The target was mouse lymphocyte antigen 6D.

Target sequence: LRCHVCTNSANCKNPQVCPSNFYFCKTVTSVEPLNGNLVRKECANSCTSDYSQQGHVSSGSEVTQCCQTDLCNERLVS

Starting minibinder: SIADELDFIEEQLELMEEMVRKGFPKRMFNAFRRAGERMVRRAERAVERELRRRATAEARRNRRRLERLKRFLARVIRQAN

Every structure and every effect on binding described here came from computation, not from experiment.

## Trial 1: F24V

Binder F24, in the loop between helices 1 and 2, rested against target Y51 and V63. After F24V, predicted affinity was far lower, and the starting design remained the incumbent. No binding pose could be placed reliably, so contacts offered no explanation. Valine, which branches next to the backbone, may have suited this loop poorly.

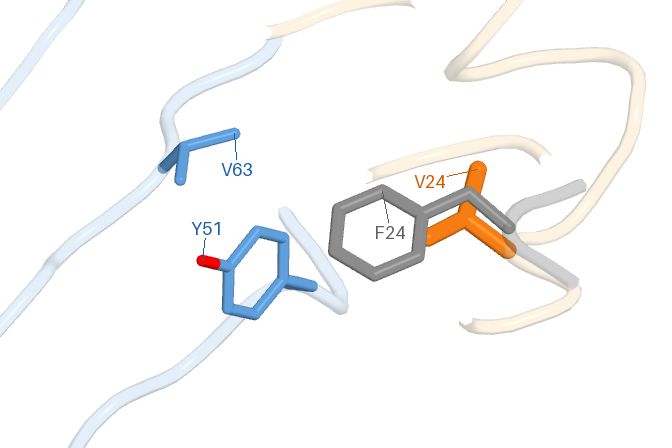
F24V, with the old side chain in gray, the new one in orange, and target Y51 and V63 in blue. Only one of the repeated predictions is pictured each time, with dashes for its possible hydrogen bonds; some don't hold up in repeat predictions, and the text doesn't count them.

## Trial 2: P25S

The next loop residue, P25, lay against target Y51. Variant P25S was predicted to be affinity-lowering and was dropped. Serine only grazed target Q53, and binder M28 lost target Y51 and E62, although binder K22 gained a hydrogen bond to Y51. Proline's rigidity may have helped position the start of helix 2.

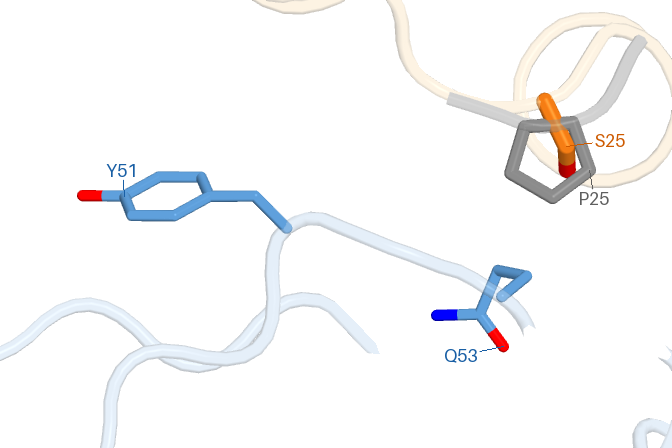
P25S beside target Y51 and Q53.

## Trial 3: E11V

On helix 1, binder E11 formed a salt bridge with target R75 and leaned on L76. Once E11V was introduced, the design became a weaker binder in the model, and the incumbent stood. Valine touched R75 but could not pair with its charge. Binder E10 took over the salt bridge without rescuing the design, which suggested that the placement of the acid mattered.

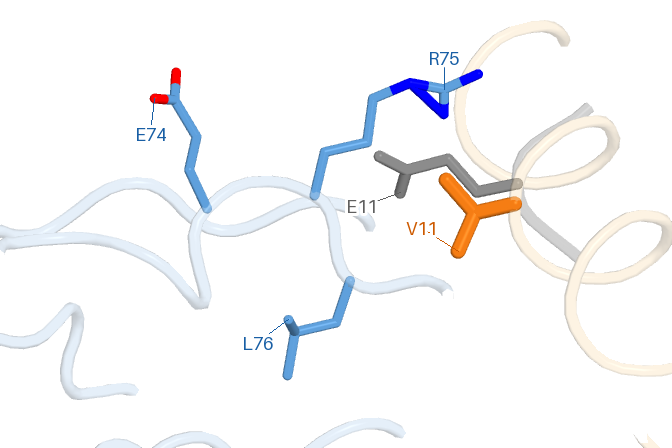
E11V with target E74, R75 and L76.

## Trial 4: Q12V

Binder Q12, also on helix 1, sat against target N37 and hydrogen-bonded to it. The predicted interaction between the target and the Q12V variant was essentially unaffected, and the mutation was not kept. Valine only brushed target L76, and the binder shifted, bringing its F8 onto L76 and its L15 onto target Y51. Such gains may have offset the contacts lost at N37 and around the binder's loop.

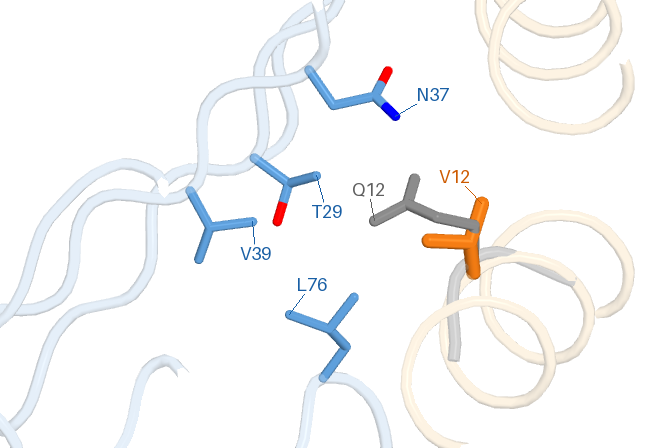
Q12V among target T29, N37, V39 and L76.

## Trial 5: Q12H

Histidine replaced the same glutamine, the partner of target N37. Under Q12H, modelled binding was worse, so Q12 stayed. Histidine made only glancing contact with target V31, N37 and L76, and the pose shifted, taking binder F24 and P25 off target Y51. The polar ring apparently gave up the hydrogen bond without finding a snug fit in return.

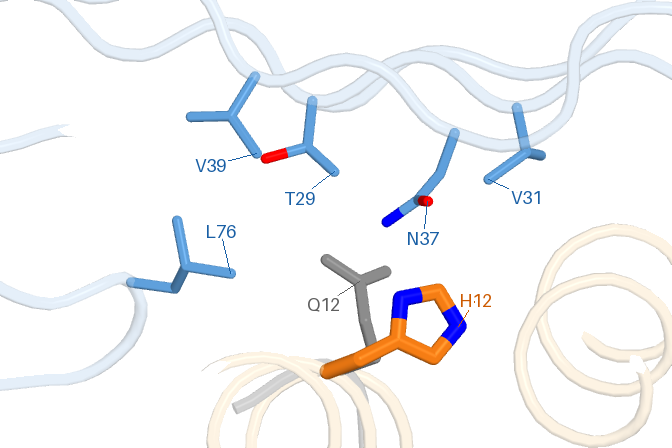
Q12H among target T29, V31, N37, V39 and L76.

## Trial 6: F24E

This mutation put an acid in place of the binder's loop phenylalanine, which touched target Y51 and V63. After F24E, predicted affinity was lower, and the incumbent was retained. Glutamate still reached Y51 but not V63, and binder M28 lost target E62 and V63. A charge was probably unwelcome beside this largely nonpolar patch.

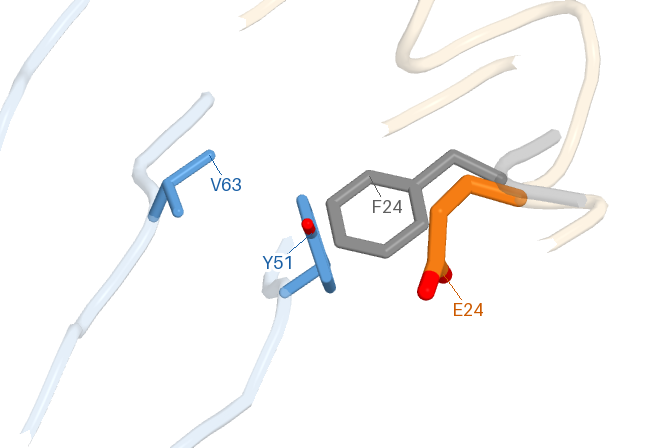
F24E beside target Y51 and V63.

## Trial 7: E11L

Leucine replaced binder E11, the helix 1 residue that paired with target R75 and contacted L76. Variant E11L was predicted to be strongly affinity-lowering and was discarded. The model gave no dependable complex to inspect. As with valine, the likely problem was that a hydrocarbon side chain could not complement the arginine's positive charge.

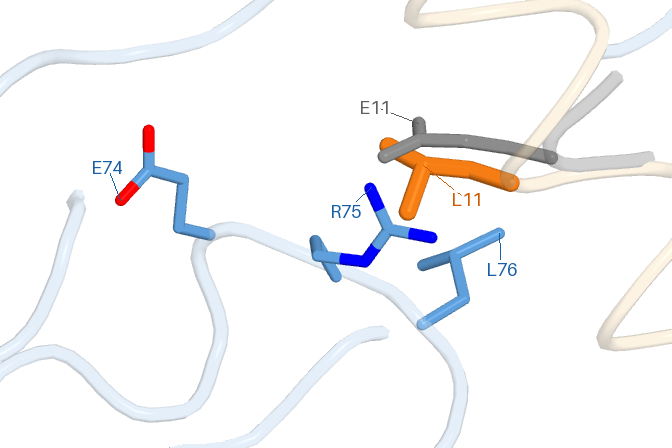
E11L with target E74, R75 and L76.

## Trial 8: A35L

Binder A35, on helix 2, lay just within reach of target V31 and N37. Once A35L was introduced, the design became a far weaker binder by prediction, and alanine stayed. Its position on the target was too uncertain to assign contacts. There may have been too little room for leucine where the helix approached the target.

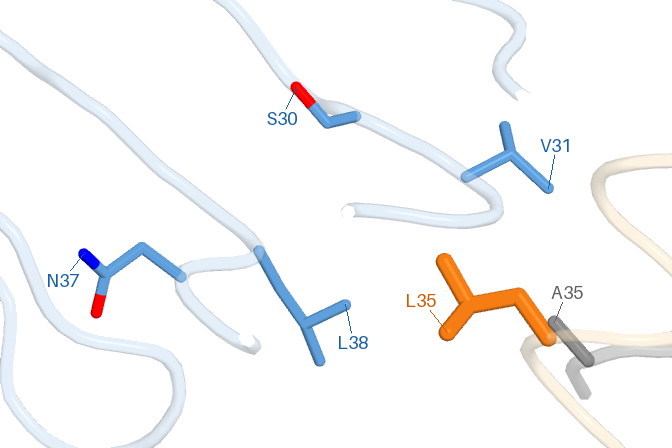
A35L near target S30, V31, N37 and L38.

## Trial 9: F8L

Binder F8, early in helix 1, covered target N37 and V39. The modelled interaction between the target and the F8L variant suffered, and the mutation was dropped. Leucine left both residues and settled against target A10, as did binder D4. The broad aromatic ring probably filled this surface better than the smaller side chain.

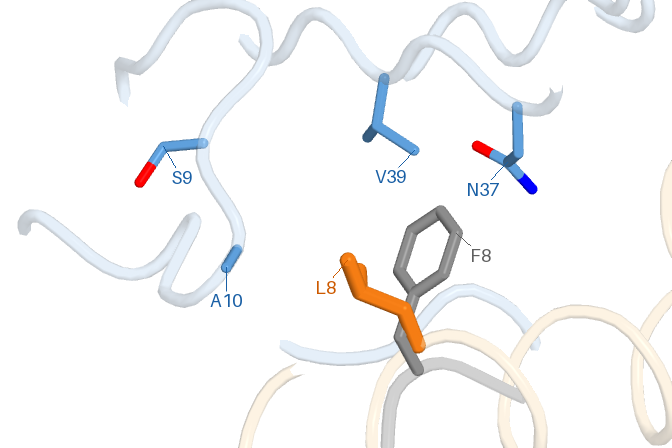
F8L with target S9, A10, N37 and V39.

## Trial 10: E18A

Binder E18, late in helix 1, made only slight contact with target V77. Under E18A, predicted binding was about the same, and the incumbent stood. Alanine also skimmed V77, while binder R27 gained a hydrogen bond to target Q53. The glutamate seemed to contribute little in this pose.

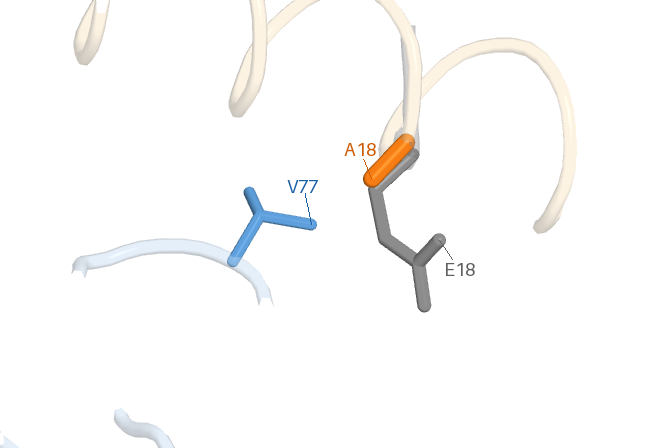
E18A beside target V77.

## Trial 11: M28L

Near the start of helix 2, binder M28 nestled against target Y51, E62 and V63. After M28L, predicted affinity was higher, and the variant became the incumbent. Leucine kept Y51 and exchanged the other partners for target Q53 and S61. Being less flexible than methionine, it may have offered similar nonpolar packing at a lower cost in lost motion.

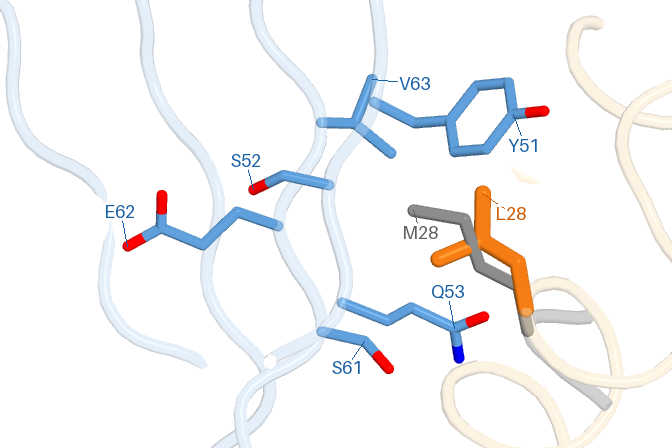
M28L among target Y51, S52, Q53, S61, E62 and V63.

## Trial 12: Q12S

On the M28L incumbent, serine replaced binder Q12, which hydrogen-bonded to target N37. Variant Q12S was predicted to be strongly affinity-lowering and was not kept. No trustworthy pose emerged. Serine was perhaps too short to reach N37 and, unlike valine, offered almost no nonpolar surface in exchange.

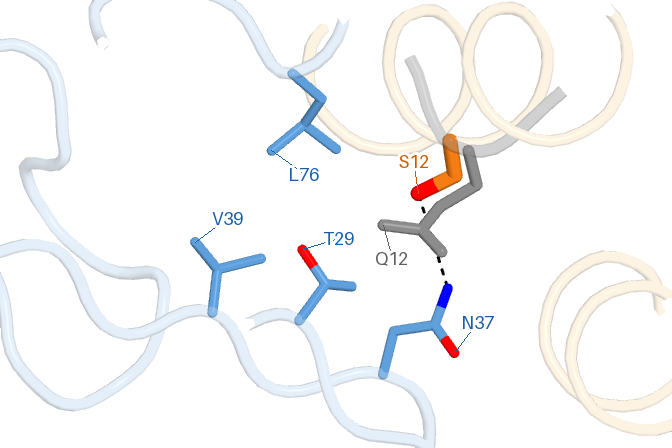
Q12S with target T29, N37, V39 and L76.

## Trial 13: F24A

Binder F24, in contact with target Y51 and V63, was changed to alanine. Once F24A was introduced, the design became a tighter binder in the model, making M28L+F24A the incumbent. Alanine still touched Y51, binder E18 and K22 joined it there, and binder M19 reached V63. Binder P25 left Y51, and binder R38 lost its hydrogen bond to the backbone of target E32.

A small, neutral residue may have let helix 1 close in, without valine's branching or glutamate's charge. Those earlier variants lacked M28L, however, so the background could also have mattered.

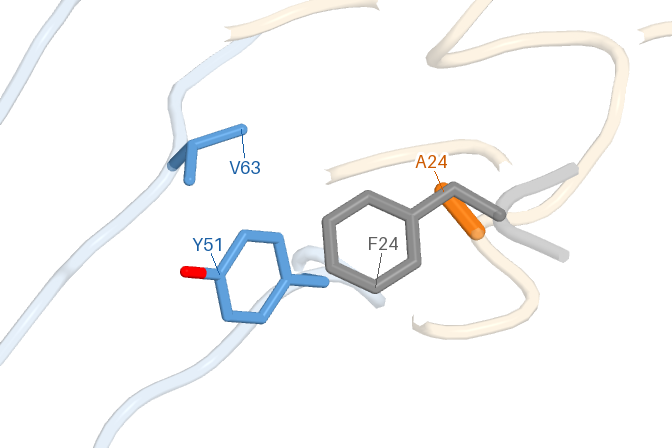
F24A beside target Y51 and V63.

## Trial 14: L13I

Binder L13, on helix 1, had no consistent contact with the target. The predicted interaction between the target and the L13I variant was essentially unaffected, and leucine stayed. Isoleucine likewise found no lasting partner, though some contacts changed elsewhere. A conservative swap outside the interface presumably mattered little.

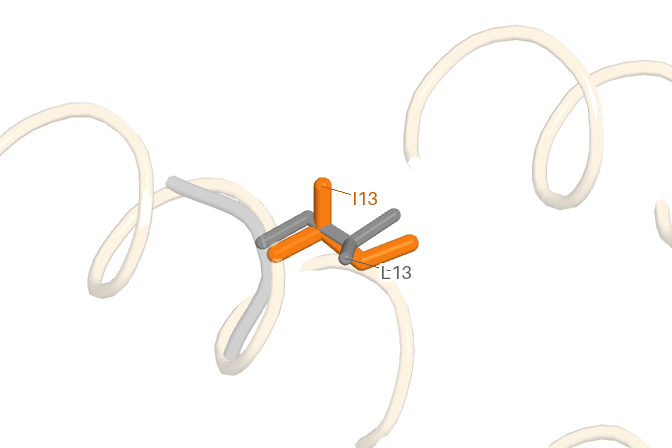
L13I, with no target residue near enough to be drawn.

## Trial 15: E14D

The neighboring binder residue, E14, rested on target V77. Under E14D, computed binding was about unchanged, and the mutation was not carried forward. Aspartate kept the V77 contact, and binder E18 gained one there. The position apparently tolerated either length of acidic side chain.

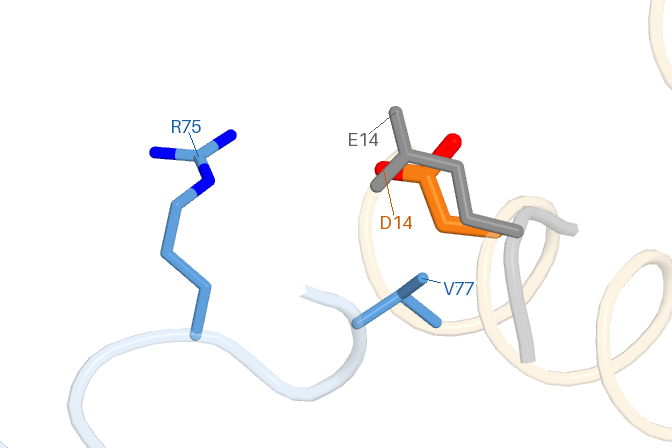
E14D with target R75 and V77.

## Trial 16: A35T

Threonine replaced binder A35, which lightly touched target V31 and N37 from helix 2. After A35T, predicted affinity was about the same, and the incumbent stood. Threonine hydrogen-bonded to N37 and seemed small enough to fit where leucine had not. The new bond may only have repaid the cost of stripping water from the polar groups.

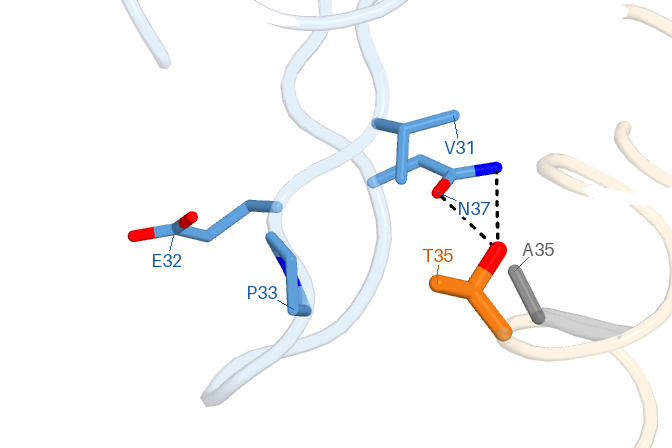
A35T near target V31, E32, P33 and N37.

## Trial 17: Q12F

Phenylalanine replaced binder Q12, the helix 1 hydrogen-bond partner of target N37. Variant Q12F was predicted to be slightly affinity-enhancing and became the incumbent. The ring lay on the target strand residues T29 and V31. Binder F8 moved from N37 to target L76, binder E11 hydrogen-bonded to the L76 backbone, and binder L15 reached target V77. Meanwhile, binder E14 lost V77 and binder A24 lost target Y51. A large nonpolar ring probably gave packing that valine, histidine and serine could not, narrowly outweighing the lost bond to N37.

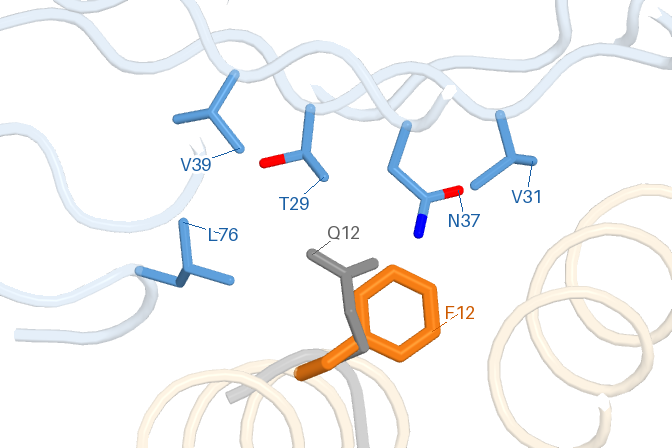
Q12F among target T29, V31, N37, V39 and L76.

## The resulting design and the target's preferences

The best design overall was Q12F+F24A+M28L, which was predicted to bind far better than the starting design, with a confidently modelled interface.

Final sequence: SIADELDFIEEFLELMEEMVRKGAPKRLFNAFRRAGERMVRRAERAVERELRRRATAEARRNRRRLERLKRFLARVIRQAN

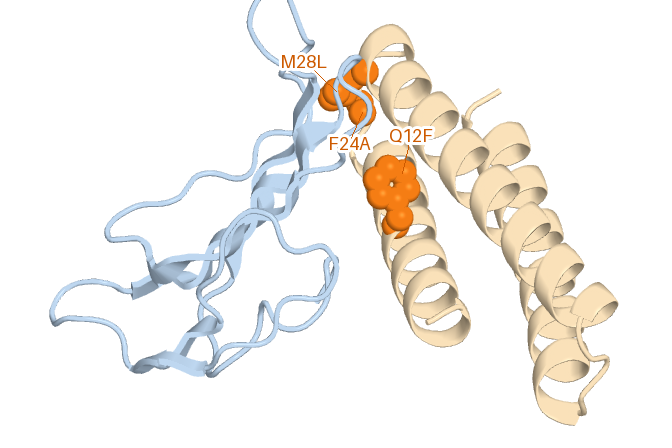
The whole final complex, with the target in pale blue, the binder in pale orange and the side chains of Q12F+F24A+M28L as orange spheres.

The predictions favored a mostly nonpolar binder face with an acidic edge. On helix 1, that meant aromatic rings at position 8, against target A10, V39 and L76, and, by a small margin, at position 12, against target T29 and V31. Glutamate was preferred at position 11 to pair with target R75, while either acid served at 14. Binder L15, M19 and F32 added nonpolar contacts but were never varied.

Around target Y51, the predictions favored proline at binder position 25, leucine at 28 and, with that leucine present, alanine at 24. Position 35 suited a small residue, either alanine or threonine. They disfavored valine or leucine at 11, leucine at 8 or 35, serine or histidine at 12, valine or glutamate at 24, and serine at 25.